# Side-chain changes in a minibinder for an HTH arsR-type domain-containing protein

The target is an HTH arsR-type domain-containing protein.

Target sequence: MDKKNTLEALAALGQETRLDVFRLLVQAGNDGMLAGEIAEHLDVRQNTMSSNLSILLQSGLIRNQREGRAIRYFADMEGLRGFLAFLMEDCCGGQPELCQPVIDKIACGC

Starting binder sequence: SLWKLLAVHQASPLVRNGVKEDEGEDTPDARTANRLMRAARRSLDDVRAAADELSDDEAVRVILVLKKRRLRAQ

Structure prediction before any mutation:
């Protein structure tokens, strides 16, 4: 993920609903979720959910796959890896002791 | 939370590297970023306490501000 896409990812996640959507898709793992399932879980109107999913797609943090008439959404683990690598770049660039607690949390739960 | 921890780790290197607060940015997120930088200048405990006051989405928005400042300083 390049510098421009990482800043777009931060902007996409800087809104409560979009952050909640992303967390939910990370939790869903390889199963993913349909847009209607996400909207129902978060109690969000479908047109609002469609807008939020579009922003997240453009950021590179999620991906989708058509399943017949429906579209299933997933956290994009390659996108997430690139995002985290860019966020950590400056932390690790001379002071690994400051980054180690963050690295430990990512290794355990991301 | 991870986001609050990341906000602390974005602010601390800025202060250590002599990057100054941007008093010209007058958004809530910029004011919060400045507050975290001032806290980081005082102590790690102070910046952790300041970050703990943020919701996760506020922390993400502050990370964006701080990352943009780091990139400008490069």
């Amino acid at each position: 993920m390049d510098k421009k896409n990482t800043l777009e990812a931060l902007a996409a996640l800087g809104q409560e609903t979009r952050l909640d959507v992303f967390r939910l898709l990370v939790q869903a793992g390889n199963d993913g979720m349909l847009a209607g399932e996400i909207a129902e879980h978060l109690d969000v109107r479908q047109n609002t959910m469609s807008s939020n999913l579009s922003i997240l797609l453009q950021s590179g943090l999620i991906r989708n796959q058509r399943e017949g008439r429906a579209i299933r959404y997933f956290a994009d683990m390659e996108g997430l890896r690139g995002f985290l690598a860019f966020l950590m770049e400056d932390c690790c660039g001379g002071q690994p002791e400051l980054c180690q607690p963050v690295i430990d949390k990512i290794a355990c739960g991301c | 939370s991870l986001w609050k921890l990341l906000a602390v780790h974005q602010a601390s290197p800025l202060v250590r590297n002599g990057v100054k607060e941007d008093e010209g940015e007058d958004t809530p997120d910029a004011r919060t970023a400045n507050r975290l930088m001032r806290a980081a200048r005082r102590s790690l405990d102070d910046v952790r306490a300041a970050a703990d006051e943020l919701s996760d989405d506020e922390a993400v928005r502050v990370i964006l501000v701080l990352k943009k400042r780091r990139l400008r300083a490069q």

Every structure here is modelled, and every binding outcome is a prediction drawn from the modelled interface rather than a measurement.

## V60→L + K67→I

Both changes sit on binder helix 4. V60 rests against target L10, L13 and G14. K67 touches target L7, hydrogen-bonds to the F86 backbone and forms a salt bridge with D90.

Computed binding goes down sharply, and the model cannot place the candidate reliably. Leucine may crowd a snug site, or the loss of lysine's polar contacts may matter. The starting sequence remains the working design.

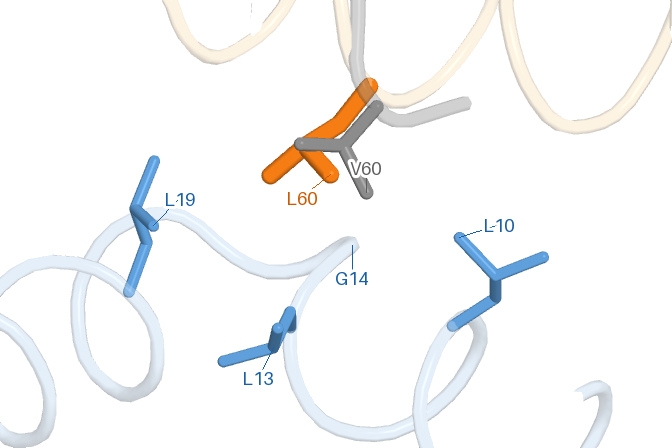
V60→L beside target L10, L13, G14 and L19, with the old side chain gray, the new one orange and target residues blue. These views use one predicted model apiece and draw its polar contacts as dashes; the text counts only contacts that most of the models share.

## R16→Q + I63→F

R16, on binder helix 1, touches target Q95, while I63, on helix 4, leans on target L10.

By the model, this candidate is far less likely to bind, and it is set aside. No dependable complex emerges. A rigid phenyl ring may not fit where isoleucine does, though the pairing cannot separate the two changes.

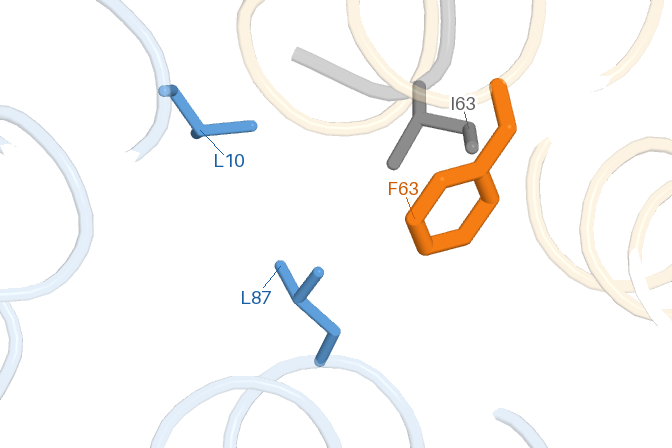
I63→F with target L10 and L87.

## D56→Q + K67→V

Two charges leave helix 4. Binder D56 forms a salt bridge with target R23, and binder K67 pairs with target D90 while also contacting L7 and F86.

The pair is predicted to diminish binding greatly and is not kept. The binder's placement becomes uncertain. One plausible cost is at position 56, since glutamine can hydrogen-bond to arginine but cannot offset its charge.

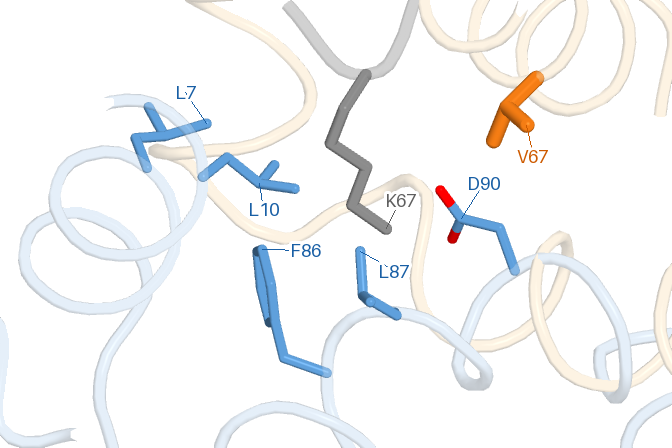
K67→V, laid onto the working design's pose, near target L7, L10, F86 and D90.

## D57→F + V60→M

On helix 4, D57 lies against target E16, and V60 covers target L10, L13 and G14. Both replacements are larger.

Computed binding falls steeply, so the working design stands. There is no trustworthy pose to inspect. Methionine is the second longer side chain to accompany a large drop at position 60, which suggests limited room, although phenylalanine could also contribute.

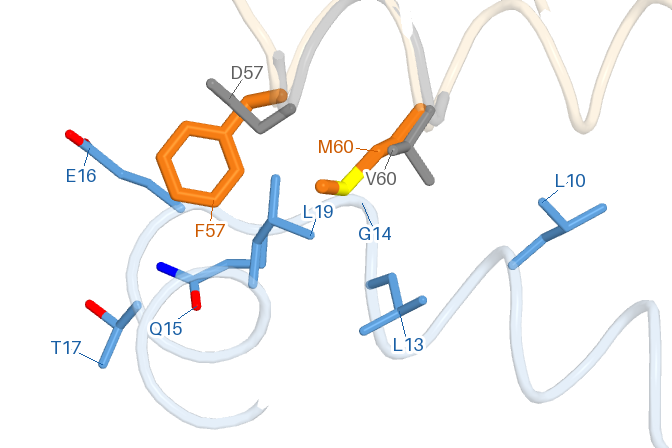
V60→M and D57→F, overlaid on the working design's pose, with target L10, L13, G14, E16 and L19.

## R16→Q + D57→V

This candidate replaces the helix 1 arginine that touches target Q95 and the helix 4 aspartate beside target E16.

The model finds it far more likely to bind, and it becomes the working design. Binder Q16 only grazes target Q95, but V57 settles against target Q15, E16 and L19. Binder H9 also gains a hydrogen bond to the target's L87 backbone. Valine probably helps by removing repulsion between two acids and adding nonpolar contact, though it is not tested alone.

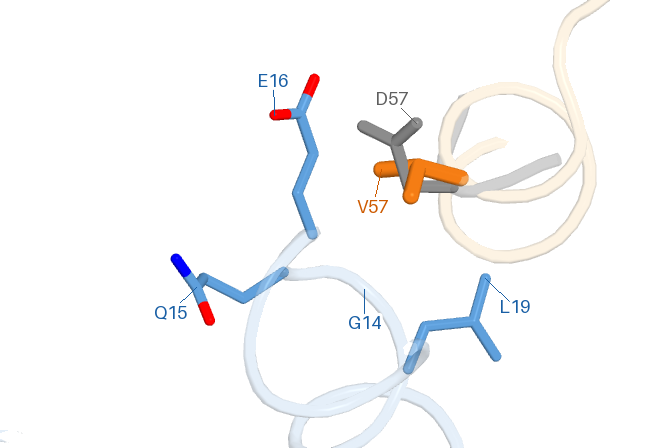
D57→V among target G14, Q15, E16 and L19.

## Q10→W + K67→V

Binder Q10, on helix 1, hydrogen-bonds to the backbone of target L87. On helix 4, K67 lies along target L7 and F86, with its backbone hydrogen bond and D90 salt bridge intact.

Computed binding goes up, and both changes carry forward. W10 keeps the hydrogen bond and also presses against target L87, while V67 meets target L7 and L10. Elsewhere, binder L2 reaches target I106, L5 leaves target P101, and H9 loses its recent hydrogen bond.

Added packing against leucines may outweigh the lost polar contacts. Since V67 is tolerated here, D56→Q looks the likelier cause of the earlier drop with D56→Q + K67→V.

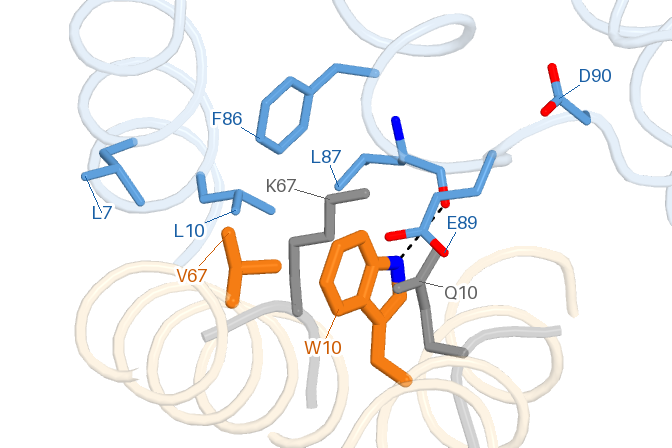
K67→V and Q10→W with target L7, L10, F86, L87 and D90.

## L6→F + L64→V

One binder leucine grows and another shrinks. L6, on helix 1, contacts target L87, and L64, on helix 4, spans target L7, L10 and A11.

Binding is predicted to diminish severely, and neither change stays. The model settles on no convincing arrangement. Phenylalanine might crowd the surface around target L87, while valine offers less reach and is less comfortable in a helix.

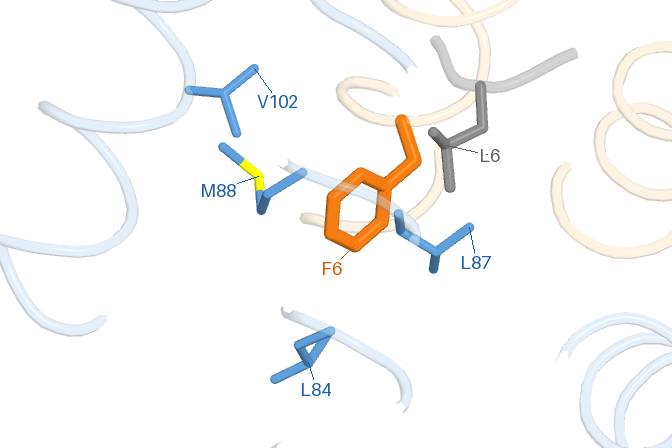
L6→F near target L84, L87, M88 and V102.

## V60→I + V67→W

Two helix 4 valines get bigger: V60, which faces target L10, L13 and G14, and V67, which faces target L7 and L10.

This candidate is much less likely to bind, by the model, and both valines are retained. Without a reliable pose, crowding is only an inference. All three enlargements at position 60 now coincide with large drops, but tryptophan's bulk could explain this one too.

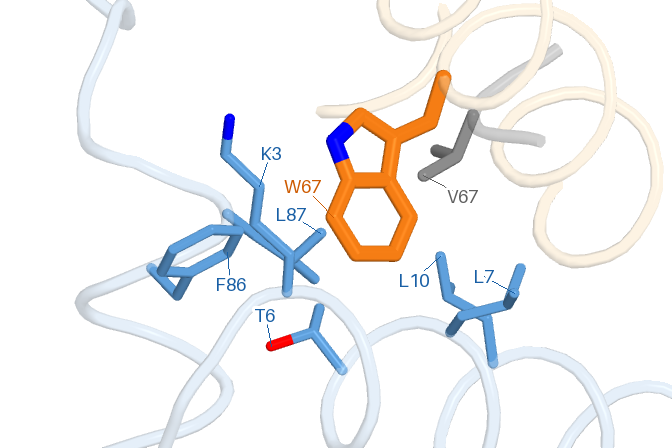
V67→W with target K3, T6, L7, L10, F86 and L87.

## H9→N + V15→K

Both positions belong to binder helix 1. In the working design, H9 just brushes target L87, and V15 has no consistent partner.

Computed binding is essentially unchanged, so the working design stays. N9 touches target C91, and K15 hydrogen-bonds to the backbone of target E89. These contacts bring no clear gain, perhaps because an exposed hydrogen bond mostly replaces one with water.

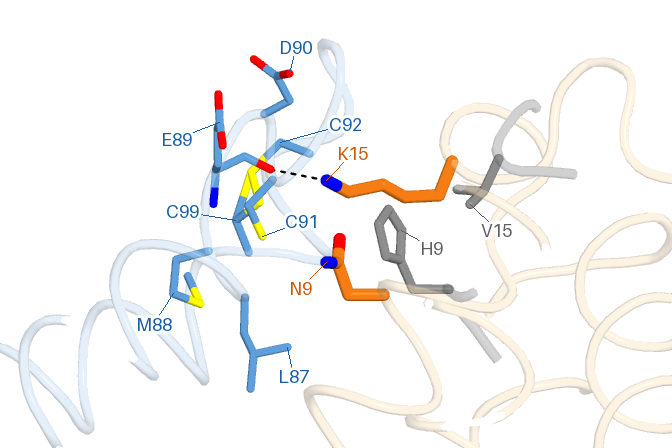
H9→N and V15→K beside target L87, E89, D90 and C91.

## H9→Y + K68→V

The helix 1 histidine that skims target L87 becomes tyrosine. On helix 4, valine replaces K68, which lies against target L7.

The model predicts a large loss of binding, and the candidate is dropped. Y9 nevertheless contacts target M88, C91 and L98 and hydrogen-bonds to the C91 backbone, while binder L5 picks up target P101 and V102. V68 hardly reaches target L7. Losing lysine's long hydrocarbon stem may matter, but the contacts do not explain so large a fall.

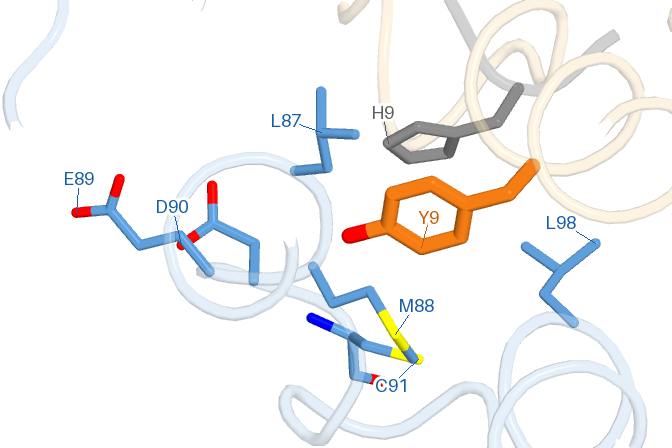
H9→Y with target L87, M88, C91 and L98.

## L5→I + K68→A

Binder L5, on helix 1, has no lasting target contact in the working design. K68, the helix 4 neighbor of target L7, is trimmed to alanine.

Computed binding drops a long way, and both changes are discarded. Binder I5 and L2 gain contact with target V102, while A68 nearly loses target L7. Two shortenings of K68 now share an outcome, hinting that its length or charge matters, though neither is isolated.

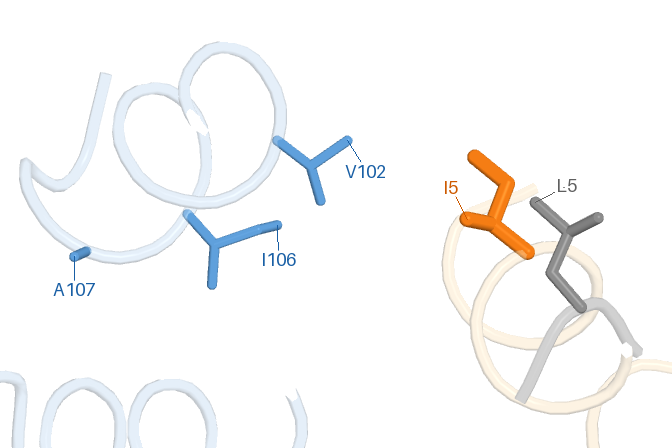
L5→I near target V102, I106 and A107.

## V57→L + R61→V

On helix 4, V57 nestles against target G14, Q15, E16 and L19. R61 touches target G14 and hydrogen-bonds to its backbone.

By the model, binding becomes far less likely, so the working design holds. L57 keeps the same partners, and V61 still touches G14 but cannot supply the hydrogen bond. Binder W3 also loses target L19, and V60 loses target L10 and G14. The missing bond or the larger leucine may shift the neighboring packing.

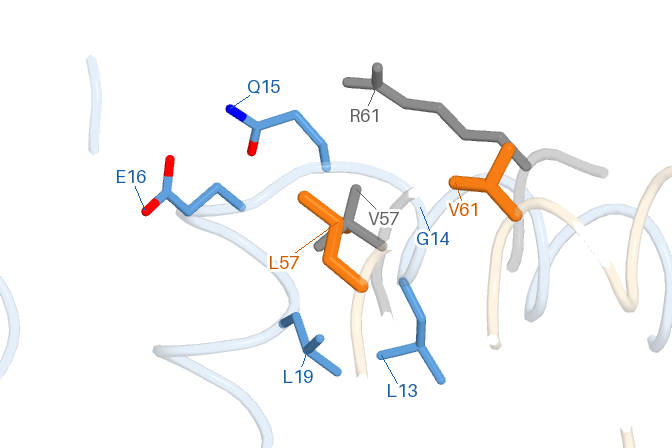
V57→L and R61→V with target L13, G14, Q15, E16 and L19.

## L5→K + L71→F

L5, on binder helix 1, lacks a regular partner, whereas L71, near the end of helix 4, contacts target K3, L7 and F86.

Predicted binding stays about level, and the changes are not adopted. K5 sits near the similarly charged target K105, and F71 keeps target K3 and F86 but loses L7. Both positions may be peripheral enough to tolerate these changes.

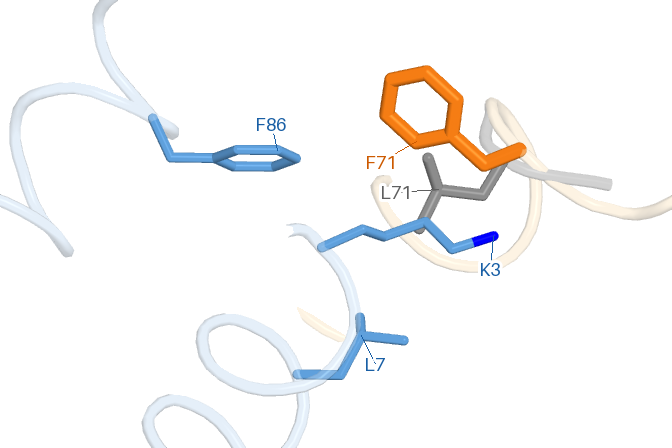
L71→F beside target K3, L7 and F86.

## D56→Y + R61→L

These helix 4 changes replace the aspartate paired with target R23 and the arginine bonded to the target's G14 backbone.

They are predicted to diminish binding heavily and are left behind. The model offers no credible complex. Neither replacement can reproduce the original polar interaction, a likely cost that fits the earlier drops involving each position.

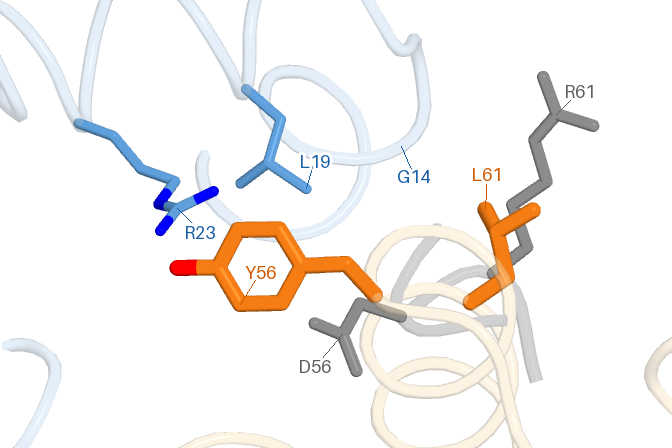
D56→Y and R61→L with target G14, L19 and R23.

## P13→R + L64→E

Binder P13, on helix 1, makes no sustained contact with the target. L64, on helix 4, sits over target L7, L10 and A11.

The pair is predicted to boost binding, and both changes join the working design. R13 lies against target D90, while E64 retains target L10 and A11 but gives up L7. Arginine may benefit from the nearby acid, and removing proline may steady the helix. Glutamate's methylene groups can preserve some packing, so it may simply be tolerated.

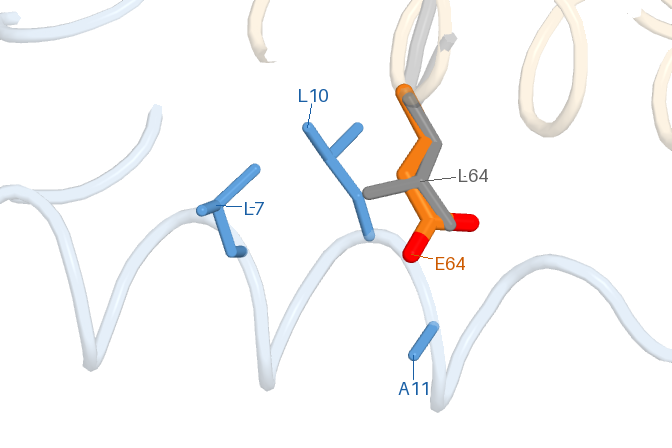
L64→E near target L7, L10 and A11.

## V67→F + R70→H

On helix 4, V67 contacts target L7 and L10, and R70 forms a salt bridge with target D90.

Computed binding goes down, leaving the working design in place. F67 spreads across target T6, L7, L10 and F86, and binder L2 gains target L84, but H70 finds no stable partner. Histidine is shorter than arginine and mostly neutral, so the lost salt bridge may outweigh the added packing. The larger ring may also fit poorly.

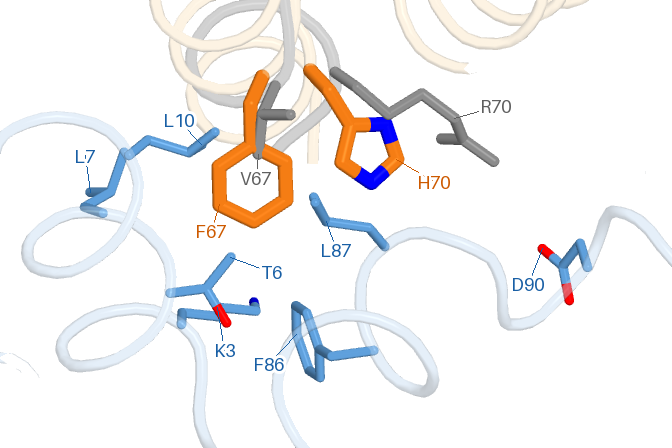
V67→F and R70→H with target T6, L7, L10, F86 and D90.

## What this target wants from a binder

The best design in the series carries Q10→W + P13→R + R16→Q + D57→V + L64→E + K67→V. By the model, it is far more likely to bind than the start, and its interface is predicted with confidence.

Final sequence: SLWKLLAVHWASRLVQNGVKEDEGEDTPDARTANRLMRAARRSLDDVRAAADELSDVEAVRVIEVLVKRRLRAQ

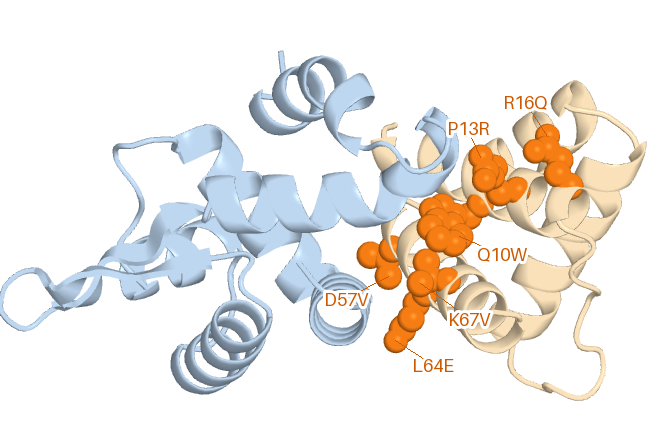
The whole final complex, with the target pale blue, the binder pale orange and side chains that differ from the start as orange spheres.

The predictions favor compact nonpolar side chains along helix 4: V57 against target G14 through E16 and L19, V60 against target L10, L13 and G14, I63 on target L10, and V67 on target L7 and L10. Helix 1 supplies larger groups, with W3 on target L13, L19 and F83, and L6 and W10 on target L87.

Around that core, they favor matched polar partners: an acid at binder position 56 for target R23, arginine at 61 for the target's G14 backbone, and arginines at 13 and 70 near target D90. A long side chain at 68 appears useful for reaching target L7, while 64 tolerates glutamate and 71 phenylalanine.

The modelled results argue against extra bulk at binder positions 6, 60 and 63, aromatic rings at 67, an acid at 57, shortening K68, or giving up the polar contacts of D56, R61 and R70. Because changes come in pairs, each preference is an inference. Across the series, close fit and suitable charge appear to count for more than simply adding contacts.